One arginine stood apart in this binding site: it sat on a helix, while the rest of the site lay in strands and loops. It belonged to the target, a DUF7000 family protein from an unclassified Coraliomargarita, of which the sequence here may be a single domain. The binder was a nanobody of 122 residues. All structures and outcomes below were computed, and none was measured in an experiment.

Target sequence: MSDIDQDIQELRARLKEGSIRNAYKGIVSYMARLRSALAEQHGPRQVSGMYQGYLDITHFAFFPEPLKERDLKLTVLFNFETFTFEVWLTARNREVGKRYWGLLRESGYNQHPLLEPAVGNVAIVKAILSDDFSLADEARLTEQLTQGLLVFEREIVASLSAVDAR

Starting nanobody: QVQLQESGGGSVQAGGSLTLSCAASGYPFEYLTMGWFRQAPGKENEGVAAIGSGDDFTTYADSVKGRFTISRDNAKDTVYLRMNSLKPEDTAIYYCASNERYADPEDDFDYWGQGTQVTVSS

This is the structural model for those sequences.
Amino acid sequence: MSDIDQDIQELRARLKEGSIRNAYKGIVSYMARLRSALAEQHGPRQVSGMYQGYLDITHFAFFPEPLKERDLKLTVLFNFETFTFEVWLTARNREVGKRYWGLLRESGYNQHPLLEPAVGNVAIVKAILSDDFSLADEARLTEQLTQGLLVFEREIVASLSAVDAR
Amino acid sequence: QVQLQESGGGSVQAGGSLTLSCAASGYPFEYLTMGWFRQAPGKENEGVAAIGSGDDFTTYADSVKGRFTISRDNAKDTVYLRMNSLKPEDTAIYYCASNERYADPEDDFDYWGQGTQVTVSS
């Protein structure tokens, strides 16, 4: 049996239980509702469309004005490899990303590890918003994720503003 | 490093057809968003068509809608632009471009080919 045929058989066996399909649909649907909640609170131009992915990450972008004016954004995501809700500082392109990686390093930013953008990595900074979550109370989860997102934004913007003031 | 190589350019009479190809390497092709751009003499670079990695979405510039078709073959790591009913105003250098998997739709394309010339005679 080929390696891909073995993987197909394992997928078939796991999907027959039904709970995996329900869990995947539940998480993806929740990400869509989280996006909608941010769009309602901040305006529809402050969020991108959602990218569902292939059991790797499901994500959308959030564009707070201080970041947007710098060609930066927040990638809000669920990571299926680690089963975490995360936020990544990302940029319009690799050149912008590398520039702000350097500026954050110069600022002394140390709340999270800095990552140099490269092939296969678009993030400058990554933070975990939740690694122990429940969809039983979506309002509580959304409050937690939204507050974490705003704290992350404020930390980044404060560091960049300090560099600008020099 | 994502590398892109265009081919299939050339000269054709108005009303004719051409198909451009762009071979990609250096990153899993199925995760790349692919696009075609063109730059006519004295004009700004403009988007022509794009095709998504995950949802198979396609978009077209209004000027080529109904005449051009973008498609991809993930088995050959290649994107195509089939151009029908060509007009002299389609004369341009055509560029293949790409983004990585985690790029958003609003992101600039990071990777570009060297271009292939298309010339449409009256």
């Amino acid at each position: 049996m080929s390696d891909i045929d073995q993987d197909i058989q394992e997928l078939r066996a796991r999907l027959k239980e039904g709970s995996i399909r329900n869990a995947y649909k539940g998480i993806v649907s929740y990400m869509a509702r989280l996006r909608s909640a941010l769009a309602e609170q901040h305006g529809p131009r402050q969020v991108s469309g959602m990218y569902q992915g292939y059991l790797d990450i499901t994500h959308f972008a959030f564009f707070p004005e201080p970041l947007k004016e710098r060609d930066l954004k927040l990638t809000v995501l669920f990571n299926f490899e680690t089963f975490t809700f995360e936020v990544w500082l990302t940029a319009r392109n690799r050149e912008v990303g590398k520039r702000y990686w350097g500026l954050l390093r110069e600022s002394g930013y140390n709340q999270h590890p800095l990552l140099e953008p490269a092939v296969g990595n678009v993030a400058i900074v990554k933070a975990i918003l939740s690694d122990d979550f429940s969809l039983a109370d979506e309002a509580r989860l959304t409050e937690q994720l939204t507050q974490g997102l705003l704290v992350f934004e404020r930390e980044i913007v404060a560091s960049l503003s300090a560099v600008d003031a020099r | 490093q994502v590398q892109l190589q265009e081919s299939g350019g050339g000269s054709v009479q108005a009303g004719g057809s051409l198909t451009l190809s762009c071979a990609a390497s250096g990153y899993p092709f199925e995760y790349l968003t692919m696009g075609w751009f063109r730059q006519a003499p004295g004009k700004e670079n403009e988007g022509v068509a794009a095709i998504g990695s995950g949802d198979d979405f396609t978009t077209y510039a209004d000027s080529v809608k109904g005449r051009f078709t973008i498609s991809r073959d993930n088995a050959k790591d290649t994107v195509y632009l089939r151009m029908n009913s060509l007009k002299p105003e389609d004369t341009a250098i055509y560029y293949c471009a790409s983004n990585e998997r985690y790029a958003d739709p609003e992101d600039d394309f990071d990777y570009w080919g060297q271009g292939t010339q298309v010339t449409v005679s009256s």

Numbering runs sequentially along each chain and follows no antibody scheme. The helical arginine was the target's Arg94. With Arg92 and Lys73 it gave the site a basic region, which the nanobody met with acidic residues of CDR3: Glu100, Asp104, Asp107, Asp108 and Asp110. Elsewhere in CDR3, Arg101 paired with the target's Asp56, Tyr102 lay against the target's Ile57 and Trp88, and Tyr111 hydrogen-bonded to Arg94. From CDR1, Tyr27 rested on a target loop at Val119 and Gly120.

Each round mutated the parent, meaning the best design up to that point, and was judged against it. All mutations were in the nanobody.

## Round 1: CDR2 and CDR3 together

G54R+E100G+R101V had a positive predicted effect. In CDR2, Gly54 had only grazed the target's Tyr54, which happens to share its number. The new arginine lay against that tyrosine, made a backbone hydrogen bond to it and formed a salt bridge with the target's Asp56.

In CDR3, replacing Glu100 gave up a salt bridge to the target's Arg94 and a hydrogen bond to the backbone of Gly120, leaving a glycine that only brushed Val119 and Val122. Position 101 left the target's Tyr54 and Asp56 and, as valine, settled against Gly120 with a main-chain hydrogen bond to Val119. The nanobody's Tyr102 also gained contact with Asp56. In effect, CDR2 took over the former partners of Arg101. No single mutation could be credited, and the triple mutant became the parent.

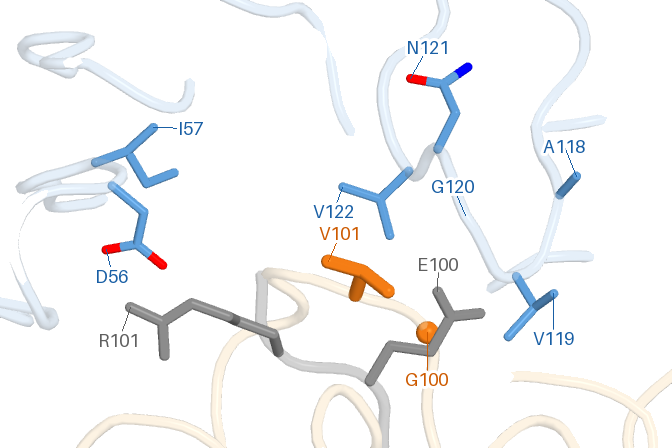
R101V and E100G near the target's Asp56, Ile57 and Ala118 to Val122, with old side chains in gray, new ones in orange and target residues in blue. The close-ups each come from a single predicted structure, whose polar contacts are dashed; the text follows the consensus of the predictions, so the two can differ.

## Round 2: position 101

V101R restored the original CDR3 residue, and the predicted effect was positive. The arginine kept the valine's contacts, pairing backbones with the target's Val119 and resting on Gly120, while the nanobody's Tyr102 lost its contact with Asp56. These contacts did not explain the gain. The result did suggest that round 1 had succeeded in spite of its valine. Arg101 was carried forward.

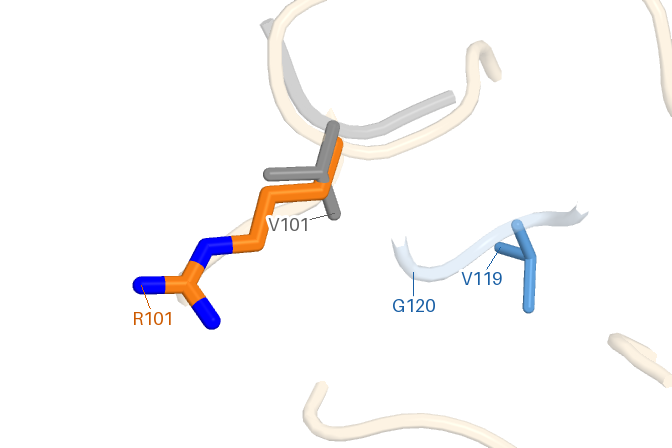
V101R beside the target's Val119 and Gly120.

## Round 3: position 108

For D108E, the predicted effect was negative. Asp108 in CDR3 was closely fitted to the target's Arg92 and Asn93. It lay against both, formed a salt bridge and a main-chain hydrogen bond with the arginine, and hydrogen-bonded to the asparagine. Glutamate preserved the polar contacts but no longer packed against Asn93. Since the charge was unchanged, the extra methylene probably made for a looser fit. Aspartate stayed.

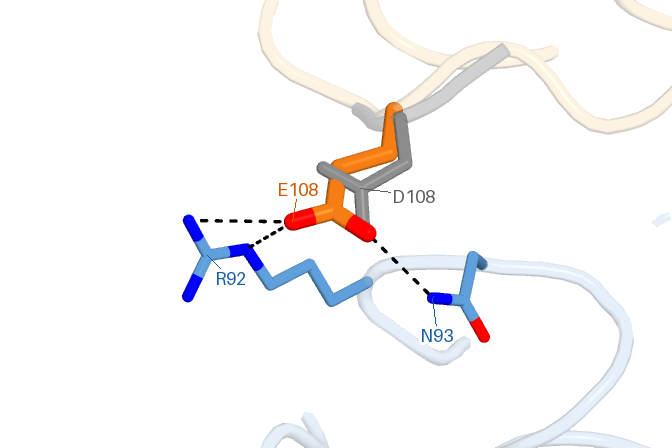
D108E with the target's Arg92 and Asn93.

## Round 4: position 111

Y111K came with a strongly negative predicted effect. In the parent, Tyr111 at the end of CDR3 lay against the target's Arg94 and Val119 and hydrogen-bonded to the backbone of Val119. The lysine variant could not be placed reliably on the target, so its contacts were unknown. A positive charge beside Arg94 was a plausible cause, on top of the loss of the tyrosine's contacts. The parent was kept.

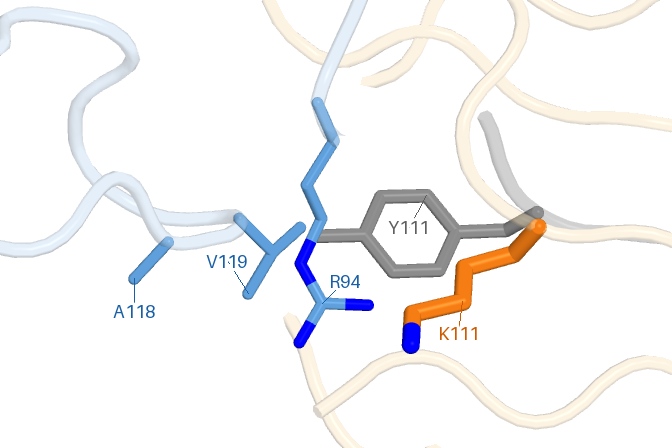
Y111K, laid onto the parent's pose, near the target's Arg94, Ala118 and Val119.

## Round 5: position 101

The predicted effect of R101G was negative, and large. Arg101 had rested on the target's Gly120 and paired backbones with Val119. Glycine did neither, and only skimmed Gly120, Asn121 and Val122. A main-chain bond needs no side chain in principle, but it does need the backbone held in place. With glycine already at position 100, another beside it may have left CDR3 too flexible. The mutation was dropped.

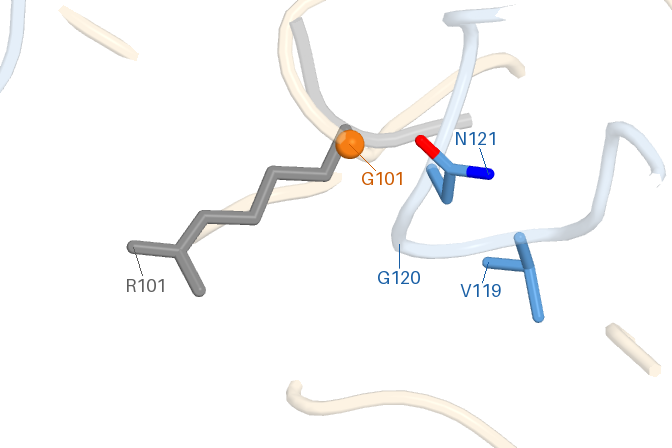
R101G next to the target's Val119, Gly120 and Asn121.

## Round 6: position 101

With R101T the predicted effect was negative, though milder than with glycine. Threonine retained the main-chain bond to the target's Val119 but lost the packing on Gly120, and the nanobody's Tyr111 lost its own hydrogen bond to Val119. Valine and threonine, both short and branched, had each kept the backbone pairing and still fallen short of arginine. Length or positive charge therefore seemed to add something, and Arg101 remained.

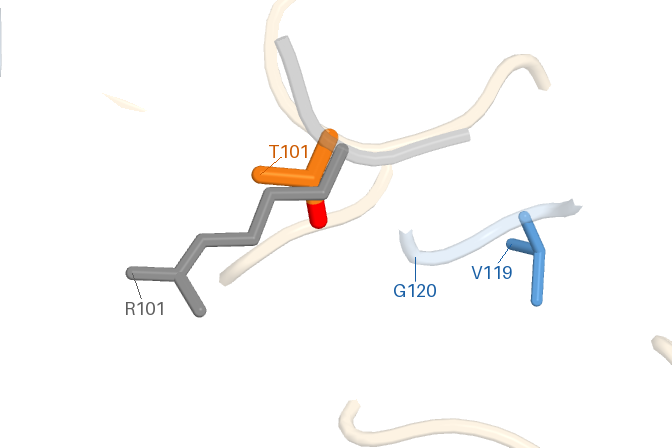
R101T beside the target's Val119 and Gly120.

## Round 7: position 100

G100K produced a large negative predicted effect. Gly100 had made only faint contact with the target's Val119 and Val122, so there was little to lose directly, yet the variant had no dependable binding pose. The trouble probably lay in what lysine brought. Glutamate at this position had reached the target's Arg94, so a positive side chain might be repelled there. Glycine was retained.

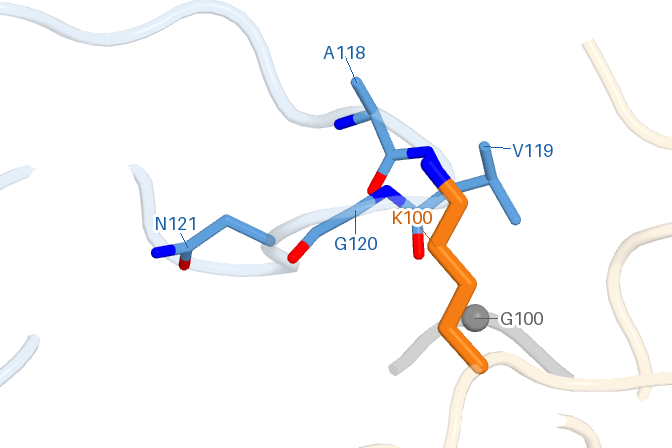
G100K, superimposed on the parent's pose, by the target's Ala118 to Asn121.

## Round 8: position 27

For Y27K in CDR1, the predicted effect was strongly negative. Tyr27 had covered the target's Val119 and Gly120, whereas lysine scarcely reached Val119. The nanobody's Tyr102 picked up a contact with Asn121, which did not compensate. A valine and a glycine offer a largely nonpolar surface, which likely suited a flat aromatic ring better than a flexible, charged chain. The tyrosine stayed.

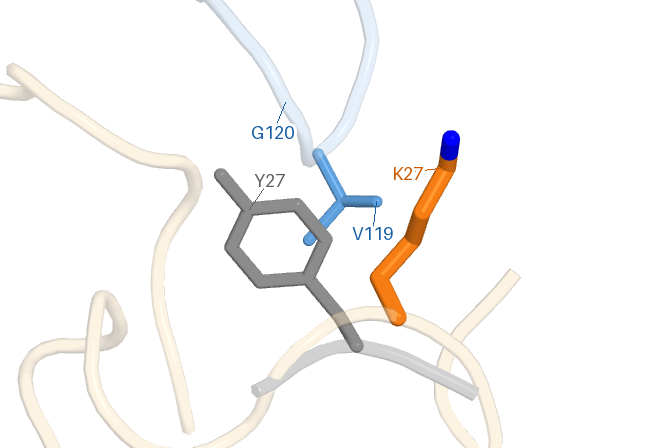
Y27K with the target's Val119 and Gly120.

## Round 9: position 54

R54Q was essentially neutral in its predicted effect. Like the arginine, glutamine in CDR2 lay against the target's Tyr54, but it made no salt bridge with Asp56. That ion pair thus appeared dispensable, perhaps because charges at a protein surface are well satisfied by water. With nothing gained, the parent kept Arg54.

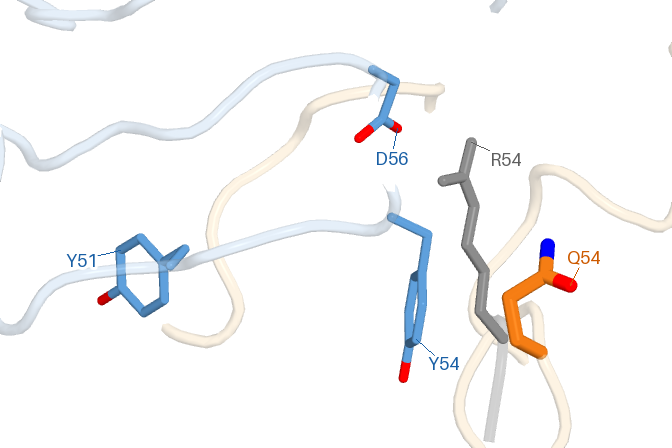
R54Q among the target's Tyr51, Tyr54 and Asp56.

## Round 10: position 111

Y111D gave a positive predicted effect. The tyrosine's packing on the target's Arg94 and Val119 disappeared, along with its hydrogen bond to Val119, and the aspartate formed a salt bridge with Arg94. The nanobody's Arg101 also changed partners, leaving Val119 and Gly120 for a salt bridge with the target's Asp56.

Position 111 now showed a clear order: aspartate above tyrosine, and tyrosine far above lysine. That order fitted a preference for negative charge beside Arg94, although the shift of Arg101 may have contributed. This variant became the parent.

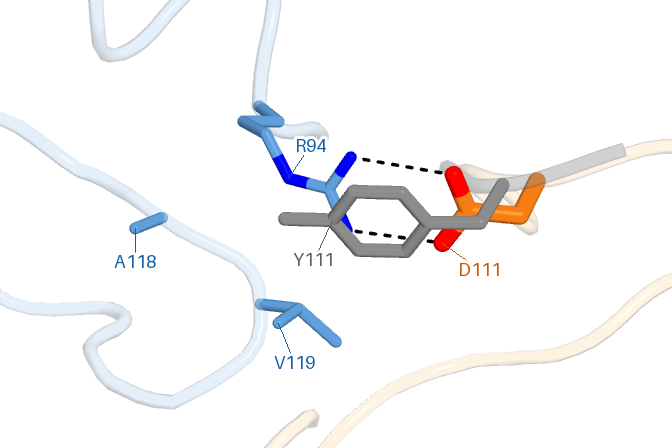
Y111D near the target's Arg94, Ala118 and Val119.

## Round 11: positions 54, 101 and 111

Taken together, R54F+R101H+D111Y had a negative predicted effect. Phenylalanine in CDR2 lay on the target's Tyr54, as the arginine had. Histidine at 101 exchanged the salt bridge with Asp56 for a main-chain bond to Val119. Tyrosine at 111 gave up the salt bridge with Arg94 and resumed its earlier contacts with Arg94 and Val119, while the nanobody's Tyr102 regained contact with Asp56.

The interface had largely returned to its arrangement before round 10. Losing the ion pairs may explain the decline, but the mutations could not be judged separately. None was carried forward.

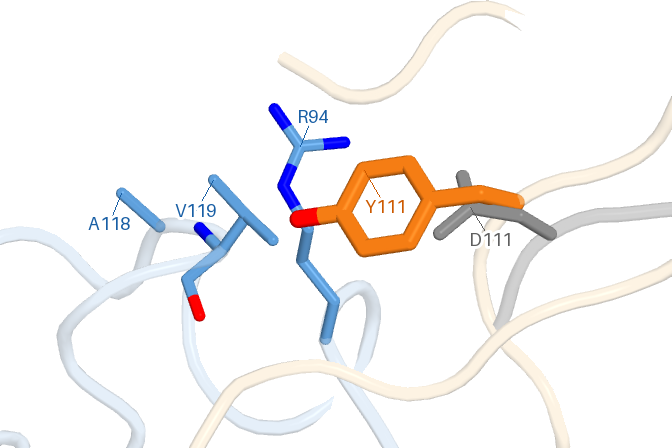
D111Y with the target's Arg94, Ala118 and Val119.

## Round 12: positions 101, 108 and 110

The predicted effect of R101L+D108I+D110N was negative by a wide margin. In the parent, Arg101 paired with the target's Asp56 and Asp108 held Arg92 and Asn93. Asp110 lay against Arg94, forming a salt bridge with it and a hydrogen bond to its backbone. All three CDR3 residues became uncharged, and no trustworthy pose emerged. A loss of charge complementarity was the likely reason, though each mutation's share was unknown. The parent stood.

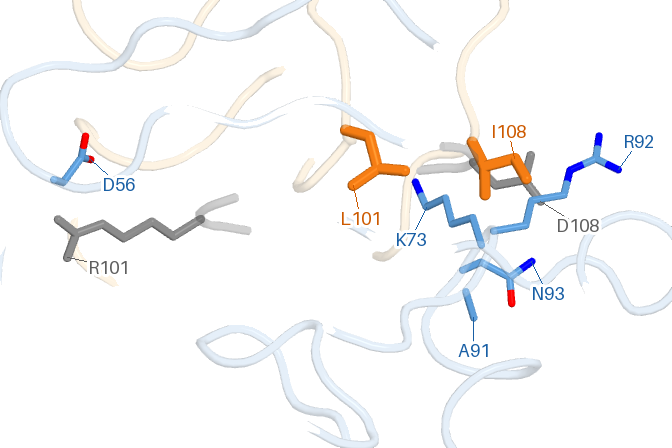
R101L and D108I, overlaid on the parent's pose, with the target's Asp56, Lys73 and Ala91 to Asn93.

## Round 13: position 100

G100K, now in the parent carrying Asp111, had a strongly negative predicted effect. The glycine had merely brushed the target's Val119, and once again the lysine variant could not be positioned with confidence. The added acid near the target's Arg94 evidently did not make lysine acceptable, and Gly100 stayed.

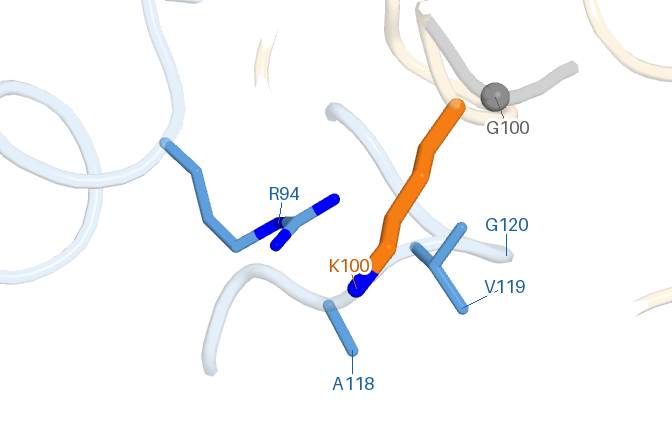
G100K, laid onto the parent's pose, near the target's Arg94 and Ala118 to Gly120.

## Round 14: position 100

For G100Y, the predicted effect was close to nil. Where glycine had hardly met the target, tyrosine lay against Gly120 and Val122 and hydrogen-bonded to the backbone of Gly120. The nanobody's Arg54 regained a salt bridge with the target's Asp56. Its Tyr102 packed against and hydrogen-bonded to Asp56 too, but lost contact with Trp88.

These gains and losses may have cancelled. Because a large ring was tolerated, lysine's problem was more likely charge than bulk. The parent was not replaced.

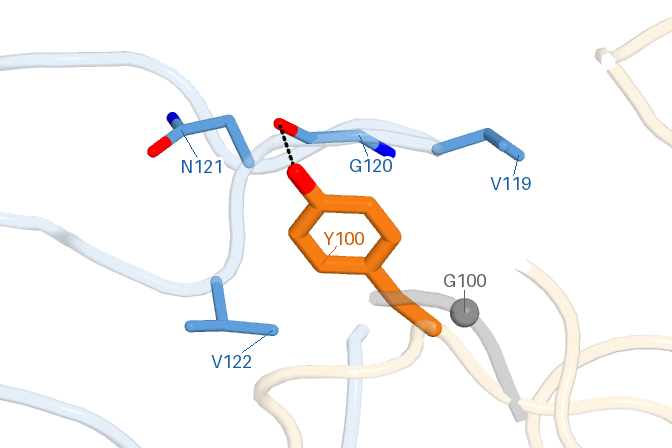
G100Y against the target's Val119 to Val122.

## Round 15: position 107

D107Q had a negative predicted effect. Asp107 in CDR3 had formed a salt bridge with the target's Lys73 and rested on Arg92. Glutamine only grazed those residues, along with Ala91 and Val122, and the nanobody's Arg101 lost its salt bridge with Asp56. A neutral amide was probably a poor substitute for a carboxylate between basic side chains. Aspartate was kept.

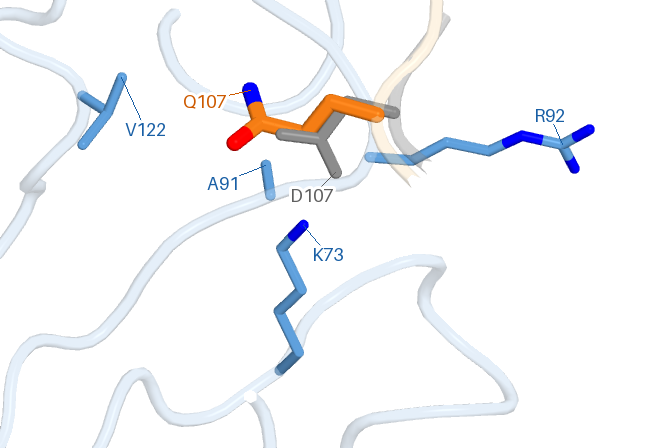
D107Q among the target's Lys73, Ala91, Arg92 and Val122.

## What the target wanted

The best design overall came from round 10 and differed from the start by G54R+E100G+Y111D. Its predicted binding was far better than that of the starting nanobody, with moderate confidence in the modelled interface.

Final nanobody: QVQLQESGGGSVQAGGSLTLSCAASGYPFEYLTMGWFRQAPGKENEGVAAIGSRDDFTTYADSVKGRFTISRDNAKDTVYLRMNSLKPEDTAIYYCASNGRYADPEDDFDDWGQGTQVTVSS

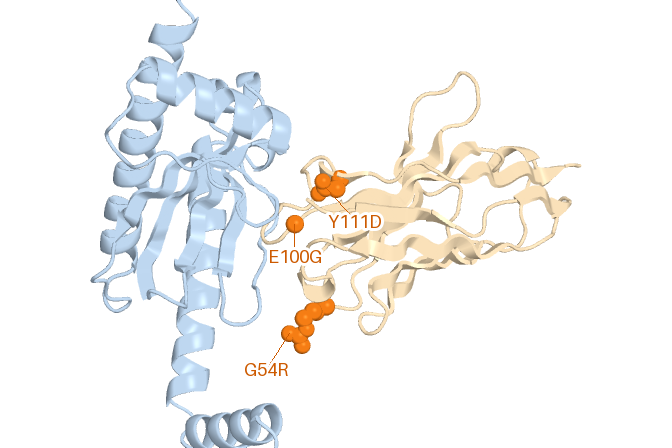
The final complex, with the target in pale blue, the nanobody in pale orange and the side chains that differ from the start as orange spheres.

Above all, the predictions favored an acidic CDR3 facing the target's basic residues. The nanobody's Asp104 and Asp107 met Lys73, Asp108 held Arg92 and Asn93, and Asp110 and Asp111 met Arg94. Single mutations supported aspartate at 107, 108 and 111, while Asp104 was never varied and Asp110 only in combination.

Beside this charged region, the models favored tyrosine at 27, which shared the target's Val119 with framework Val2, and arginine at 101, within reach of the target's Asp56. The nanobody's Tyr102 covered Ile57 and Trp88, though no substitute was tested. There was more freedom at 54, where arginine or glutamine could rest on the target's Tyr54, and at 100, which accepted glycine or tyrosine.

The predictions argued against lysine at 27, 100 or 111, a short side chain or glycine at 101, a longer acid at 108, and neutralizing the aspartates that faced the target's basic region.